# Fitting a nanobody to a HEPN domain

How can one protein grip a surface that mixes oily side chains with polar and charged ones? Covering hydrocarbon is usually favorable, but a polar group stripped of water needs a new partner. This largely helical site on a HEPN domain-containing protein poses both problems to our binder, a nanobody.

Target: MDLIKITPNKERARNILSMIALIEERIKLQNVEKMAALIISDYYEIIKELITAILLVDGYKTLSHKDLIDYVKEKYKEFSQHEISVLDNLRILRNRIAYEGFHIEKSHLSRNEYLFKSIIIKLRKILEEKGI

Starting nanobody: QVQLQESGGGLVQAGGSLRLSCAASGSISRILVMGWYRQAPGKLRELVAAIFKDLGNLYADSVKGRFTISRDNAKNTVYLQMNSLKAEDTAVYYCNALVKSGYGDKDYWGQGTQVTVSS

Modelled complex:
């Protein structure tokens, strides 16, 4: 992991939460039948930004999405090996959507959405415990 | 390192079926996703199907409902069941594995197996 040590910054973490709220509103407005791939990409963005906010409060930053996931794996015992694998799979799926133009069915999203939401709830709890 | 060995290709008449196999060996515990790509002459390699460790299966629109990807974890083998084959399915089929590494993710590829669908 290539972490850059910084002064902990709760204000930047709170600003990130405001931006996450906008992404969550965008998800609600999309047609799931047509936009499943974009909704999956939005879930990944929410998760990535929540982890970024946790790093900022902990006094770190990184430029790598893989290092964000590895940070959570190493520093936060709330996440099982399965949940970390889901995060790595989602990172790869989002990259392949962006690069290869994957067509994603509504059914794929609906089968997996609960995993994304469950992880988001855990990430938000971590931030709440830190005063965010 | 991961090694991938495909098998099961061949010549089949339109409407027929084939089952491709991809046996994975080596450092397989870090495989994040396995899948099948295909490349017809003069075309770019395209995804056919993928199976994620923990996010399930994906299919290209052109094969959906006809092809099924599956995994036998005891044998570390991924299968592609190809039904209702069409002439346009003719291609070299490549097995792919994406492996999580400490230095970044790495793609591994098999040598390919030819599928030819005659009319």
């Amino acid at each position: 992991m290539d972490l850059i040590k910084i002064t902990p910054n709760k204000e930047r973490a709170r600003n990130i939460l405001s931006m996450i709220a906008l992404i969550e509103e965008r998800i609600k407005l999309q047609n799931v039948e047509k936009m499943a791939a974009l909704i999956i990409s939005d879930y990944y963005e929410i998760i990535k930004e929540l982890i970024t906010a946790i790093l900022l409060v902990d006094g770190y930053k990184t430029l790598s999405h893989k290092d964000l996931i590895d940070y959570v794996k190493e520093k936060y015992k709330e996440f099982s090996q399965h949940e970390i694998s889901v995060l790595d799979n989602l990172r790869i799926l989002r990259n392949r959507i962006a690069y290869e133009g994957f067509h994603i069915e509504k059914s794929h999203l609906s089968r997996n959405e609960y995993l994304f939401k469950s992880i988001i709830i855990k990430l938000r709890k971590i931030l709440e415990e830190k005063g965010i | 390192q991961v090694q991938l060995q495909e098998s099961g290709g061949g010549l089949v008449q339109a409407g027929g079926s084939l089952r491709l196999s991809c046996a994975a060996s080596g450092s397989i515990s870090r495989i994040l996703v396995m899948g099948w790509y295909r490349q017809a002459p003069g075309k770019l390699r395209e995804l056919v199907a993928a199976i994620f460790k923990d996010l399930g299966n994906l299919y290209a629109d052109s094969v959906k409902g006809r092809f099924t990807i599956s995994r036998d974890n005891a044998k570390n083998t991924v299968y592609l069941q190809m039904n209702s084959l069409k002439a346009e399915d003719t291609a070299v089929y490549y097995c792919n594995a994406l492996v999580k590494s400490g230095y970044g993710d790495k793609d591994y590829w098999g040598q390919g197996t030819q599928v030819t669908v005659s009319s």

All structures and binding outcomes here are computed predictions, not measurements. Numbering runs sequentially along each chain, not by an antibody scheme. Each variant is built on, and compared with, the best design so far, called the baseline.

## D54N and L58W

Do D54N and L58W make a better, worse or equivalent binder? A far worse one, by prediction.

In the baseline's CDR2 loop, Asp54 hydrogen-bonds to target His82 and Ser85, while Leu58 rests against target Phe102, Ile104 and His108. The variant cannot be placed reliably. Tryptophan may be too bulky, but either mutation could be responsible.

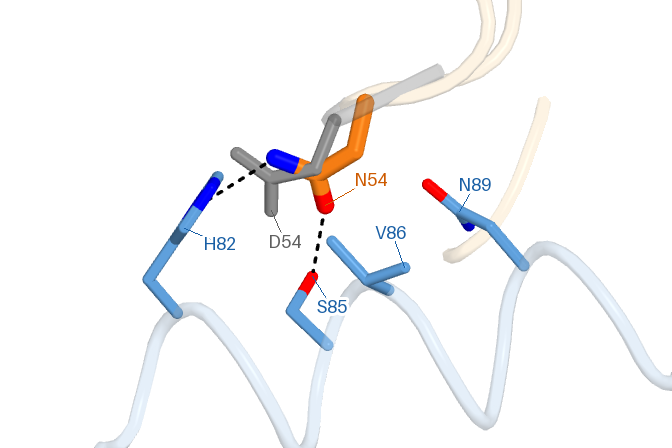
D54N near target His82, Ser85, Val86 and Asn89, with the old side chain gray, the new one orange and target residues blue. Each close-up shows one of several predicted models, with close polar atoms joined by dashes; a bond that most other predictions lack is treated as absent in the text.

## F52S and L55Q

Would you expect F52S with L55Q to loosen the nanobody's hold? Yes, the modelled hold loosens greatly.

Phe52 in CDR2 covers target Asn89, Ile92 and Leu93, and nearby Leu55 reaches target Leu90 and Phe116. With both made polar, no dependable arrangement emerges, plausibly because so much oily contact is given up.

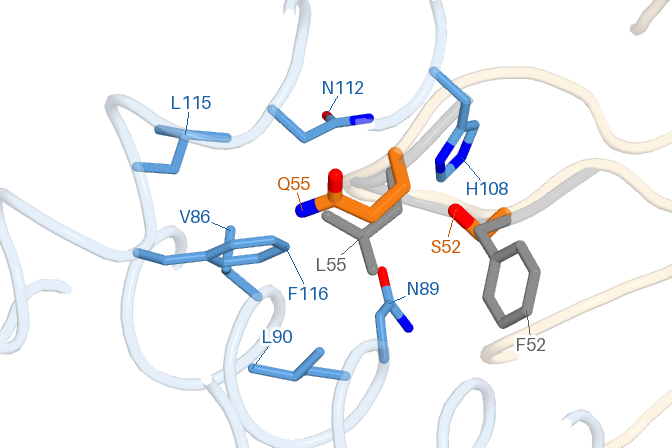
L55Q and F52S laid onto the earlier design's pose, near target Asn89, Leu90, Asn112 and Phe116.

## K53S

Would the K53S variant be preferred over the baseline? Yes, it is predicted to bind better.

Lys53 in CDR2 only grazes target Ser85 and Asn89. Serine hydrogen-bonds to both, and the binder's Leu55 gains a backbone bond to Asn89. A short polar side chain seems to fit these close neighbors better than a long charged one. K53S joins the baseline.

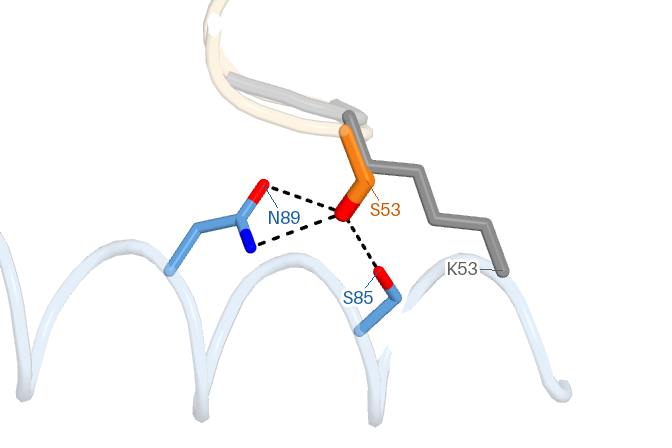
K53S beside target Ser85 and Asn89.

## V33N

Is V33N an improvement, a setback or neither? A large predicted setback.

Valine and asparagine at this CDR1 position both just brush target Ile92 and Arg96, so direct contacts explain little. Elsewhere, the binder's Ser53 loses its bond to target Ser85, and its Leu55 loses contact with target Leu90 and its backbone bond to Asn89. Val33 may help support CDR2.

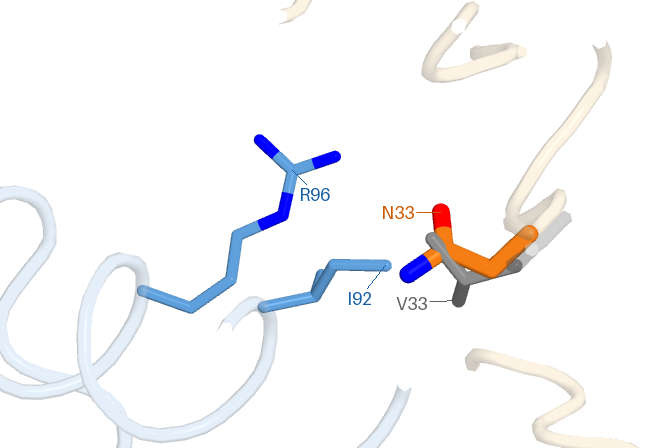
V33N near target Ile92 and Arg96.

## L58E and D105F

Should L58E with D105F weaken the grip? Yes, severely, in the prediction.

One mutation brings a charge to the oily patch at target Phe102 and Ile104. The other removes the salt bridge between CDR3's Asp105 and target Arg91. Either could explain why no convincing complex is found.

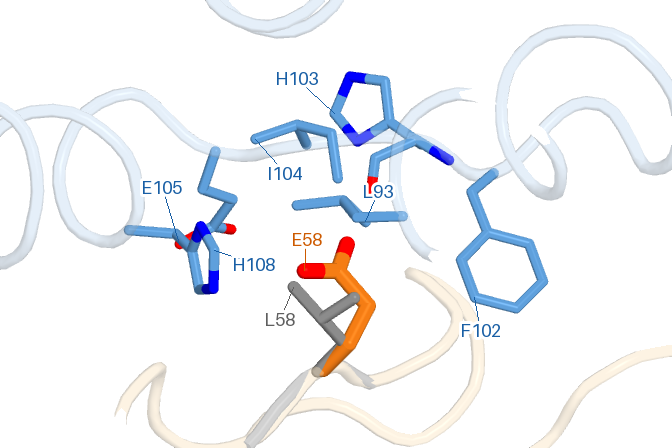
L58E laid onto the earlier design's pose, near target Phe102, Ile104 and His108.

## L32R

Does L32R engage the target better than the baseline? No, its computed binding is far worse.

Leu32 in CDR1 leans on target Ile92 and makes a backbone hydrogen bond to Asn89. With arginine, the nanobody's position becomes uncertain. A long, positive side chain probably suits this hydrophobic contact poorly.

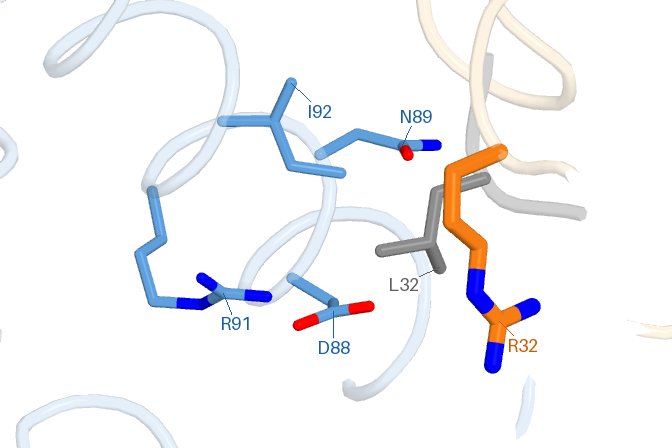
L32R near target Asp88, Asn89, Arg91 and Ile92.

## F52L and N57L

How do F52L and N57L rate: better, worse or equivalent? Worse, as modelled.

Leu52 gives up the phenylalanine's contacts with target Ile92 and Leu93. In the same loop, Leu57 adds a backbone bond to target Arg111, which asparagine only skimmed. The lost ring may outweigh that gain, though the pair cannot be separated.

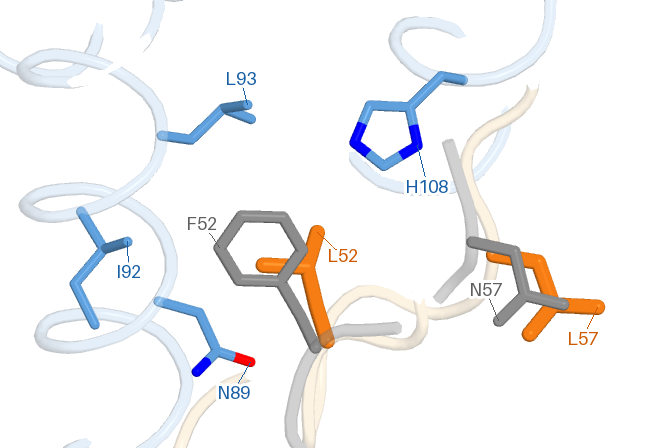
F52L and N57L, with target Asn89, Ile92, Leu93 and His108.

## D54A

Would you expect D54A to loosen the hold? No, it is predicted to tighten it.

Alanine forfeits the aspartate's hydrogen bonds to target His82 and Ser85, but nestles against Ser85 and Val86 and keeps the backbone bond to Asn89. Those lost bonds may not have repaid the cost of drawing a carboxylate out of water. D54A is carried forward.

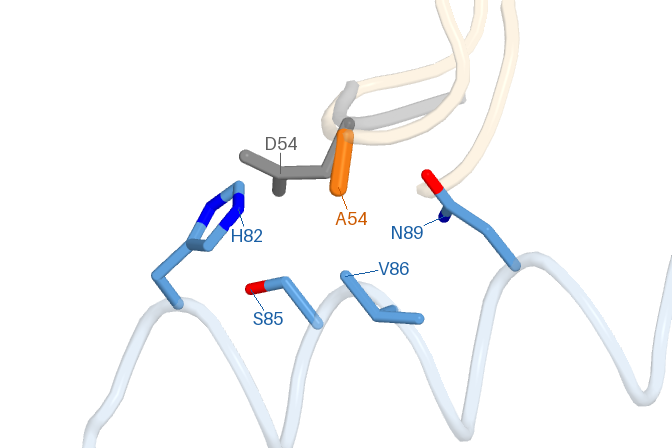
D54A beside target His82, Ser85, Val86 and Asn89.

## A54L and K100V

Would A54L with K100V be preferred? No, the baseline is expected to bind far better.

Leu54 touches more of the target, adding His82 and Asn89, but the binder's Leu32 and Leu55 lose their backbone bonds to Asn89. In CDR3, Val100 cannot replace the lysine's salt bridges to target Asp70 and Asp88. Crowding, lost charge pairing or both may be at work.

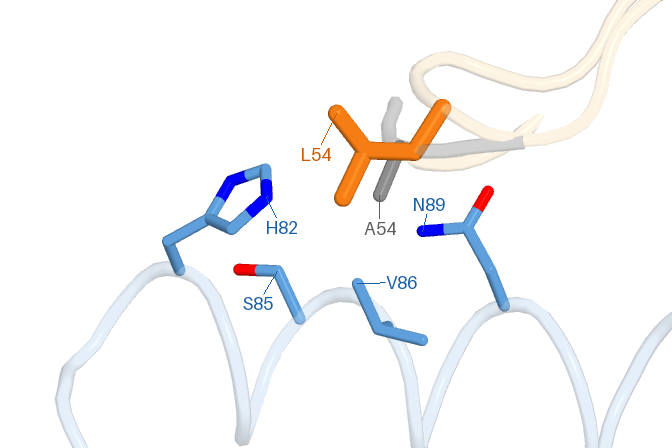
A54L beside target His82, Ser85, Val86 and Asn89.

## L55M

Is L55M a better, worse or equivalent binder? The prediction is worse.

Methionine keeps the leucine's contacts with target Asn89, Leu90, Asn112 and Phe116, but the backbone bond to His108 disappears. A new bond from binder Asn57 to target Arg111 apparently does not compensate. Branched leucine may fit this pocket more snugly.

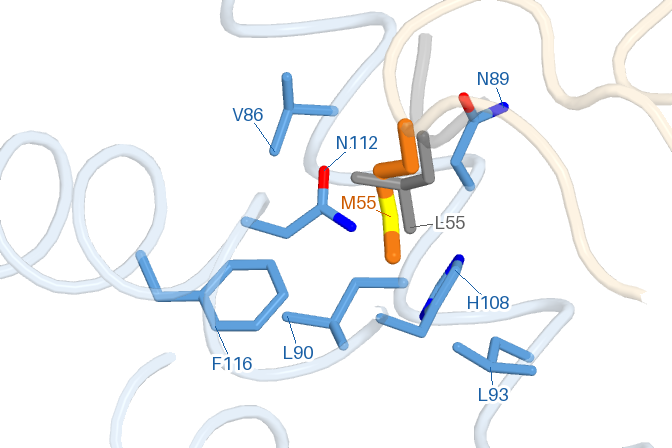
L55M among target Asn89, Leu90, His108, Asn112 and Phe116.

## G104D

Does G104D loosen the hold? No, the computed hold is about the same.

Gly104 in CDR3 lies at the fringe, by target Lys66, and aspartate finds no lasting partner. Its charge probably stays in water. The baseline stands.

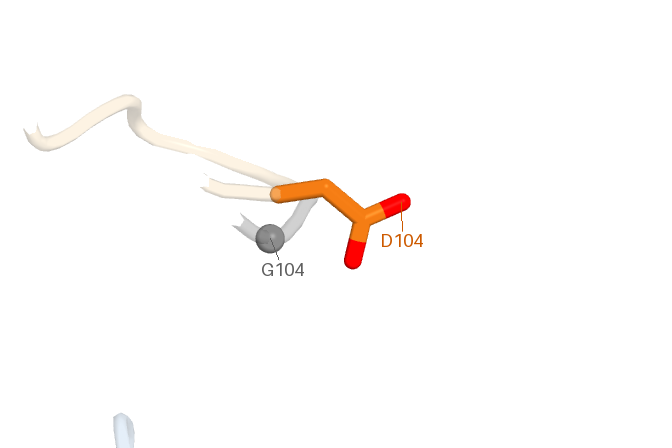
G104D, with no target residue close enough to draw.

## L58I and D107E

Would L58I with D107E be chosen over the baseline? Yes, it binds better in the model.

Ile58 keeps the leucine's contacts with target Phe102, Ile104 and His108 and adds Leu93, suggesting a closer fit. In CDR3, Glu107 only grazes target Arg96, as aspartate did, while binder Asn96 regains a hydrogen bond to that arginine. Neither mutation can be credited alone, and both enter the baseline.

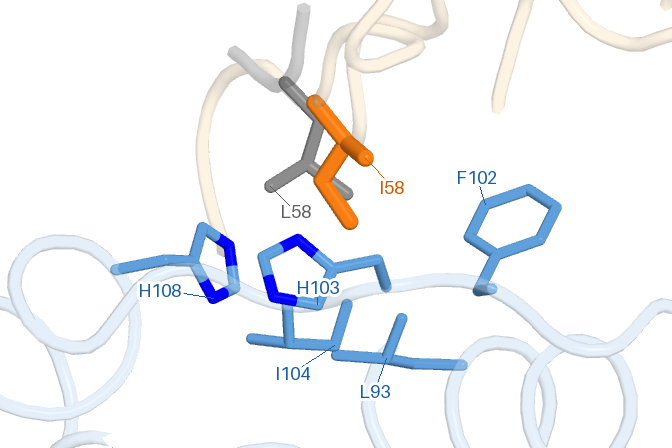
L58I near target Leu93, Phe102, Ile104 and His108.

## G102D

Does G102D help, hurt or make little difference? Little difference is predicted.

An acid in CDR3 could in principle pair with target Lys66, but Asp102 remains as marginal a contact as the glycine was. The mutation is not kept.

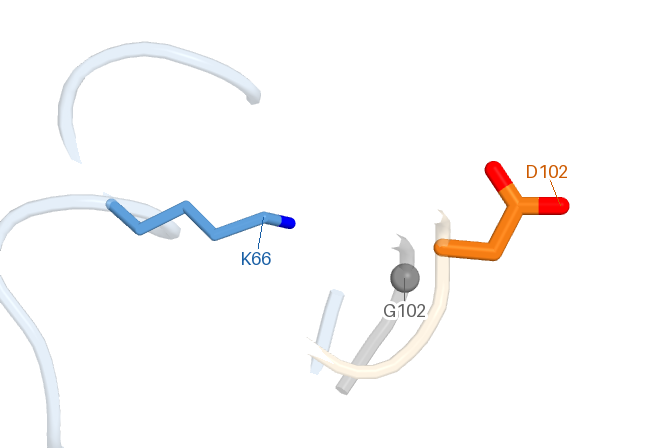
G102D near target Lys66.

## S101T

Would you expect S101T to slacken the grip? No, the modelled grip is essentially unchanged.

Ser101 in CDR3 makes a backbone hydrogen bond to target Lys66, which threonine only brushes. That bond seems to contribute little. Serine stays.

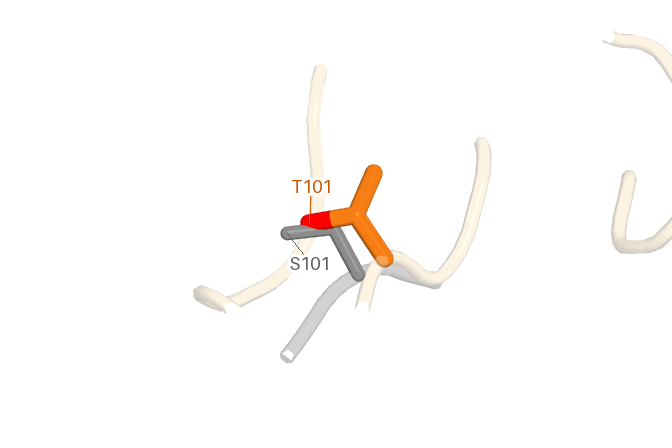
S101T, with no target residue close enough to draw.

## L32V and L98P

Is the variant with L32V and L98P preferable? No, the baseline has the better predicted binding.

Val32 falls away from target Asp88 and Ile92 and loses the backbone bond to Asn89. In CDR3, Pro98 meets Ile92 as leucine did. Valine's shorter reach is a plausible cause, though proline could also strain its loop.

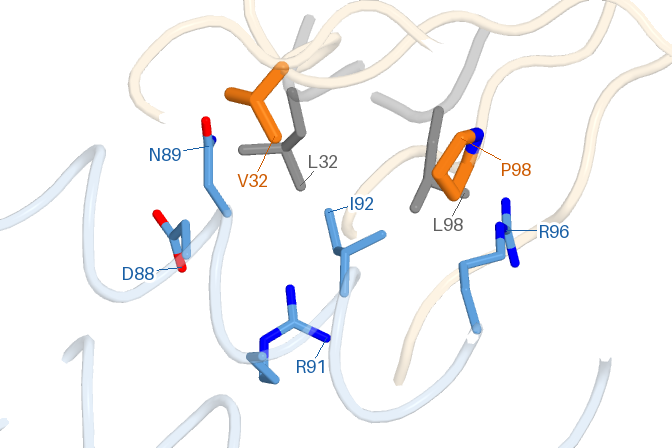
L32V and L98P near target Asp88, Asn89, Ile92 and Arg96.

## L32N and F52L

Are L32N and F52L together better, worse or equivalent? Far worse, by computation.

Asn32 still touches target Ile92 but loses Asp88 and the backbone bond to Asn89. Leu52 again lets go of target Ile92 and Leu93, and the binder's Ile58 slips off Leu93 too. Together they appear to thin the hydrophobic center of the interface.

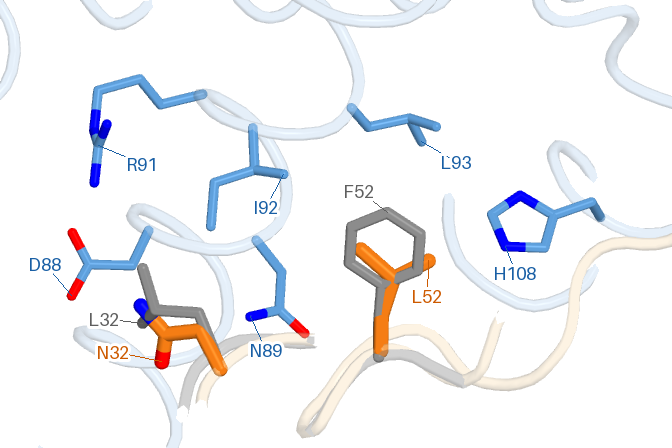
L32N and F52L near target Asp88, Asn89, Ile92 and Leu93.

## N96W

Should N96W loosen the hold? Yes, a looser hold is predicted.

The binder's Asn96, at the base of CDR3, hydrogen-bonds to target Arg96. Tryptophan lies against the arginine instead, while binder Ile58 loses target Leu93 and Phe102. The large ring may nudge the surfaces apart.

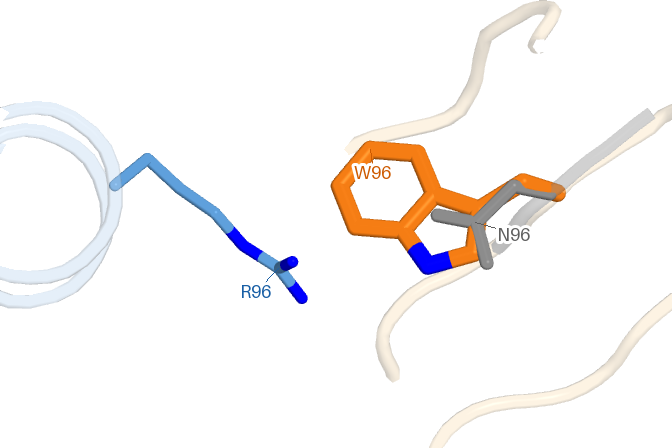
N96W beside target Arg96.

## What this target wants

The best design carries K53S, D54A, L58I and D107E. It has a confidently modelled interface and is predicted to bind far better than the starting nanobody.

Final nanobody: QVQLQESGGGLVQAGGSLRLSCAASGSISRILVMGWYRQAPGKLRELVAAIFSALGNIYADSVKGRFTISRDNAKNTVYLQMNSLKAEDTAVYYCNALVKSGYGDKEYWGQGTQVTVSS

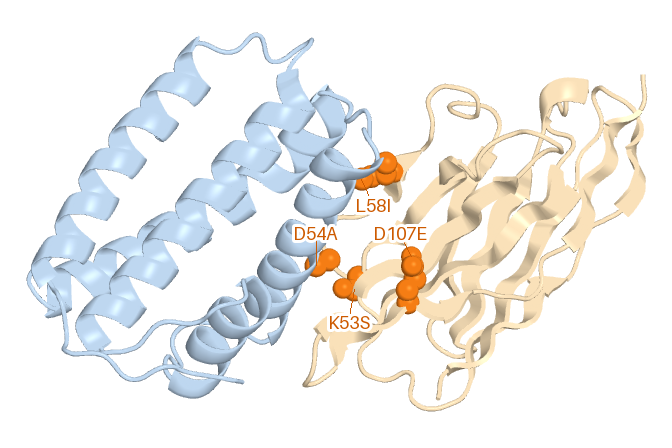
The whole final complex, with the target pale blue, the binder pale orange and side chains that differ from the start as orange spheres.

The predictions favor a closely fitted hydrophobic center. On the binder, that means Leu32 against target Ile92, aromatic Phe52 over Ile92 and Leu93, Leu55 against Leu90 and Phe116, and Ile58 against Leu93, Phe102 and Ile104. Small side chains suit binder positions 53 and 54, where serine and alanine sit by target Asn89, the hub of the backbone hydrogen bonds.

Around that center, the best design keeps polar partners matched: binder Lys100 with target Asp70 and Asp88, binder Asp105 with target Arg91, and binder Asn96 with target Arg96. Its framework contributes Tyr37 and Lys64, paired with target Glu100 and Glu105 respectively. Of these partners, only Asn96 is tested alone.

The predictions discourage polar or charged replacements in the center, shortening binder Leu32 or Phe52, and adding bulk at tight positions, although much of that evidence comes from paired mutations. Even the barely contacting Val33 is best left in place, while the changes tried at binder positions 101, 102 and 104 make little computed difference.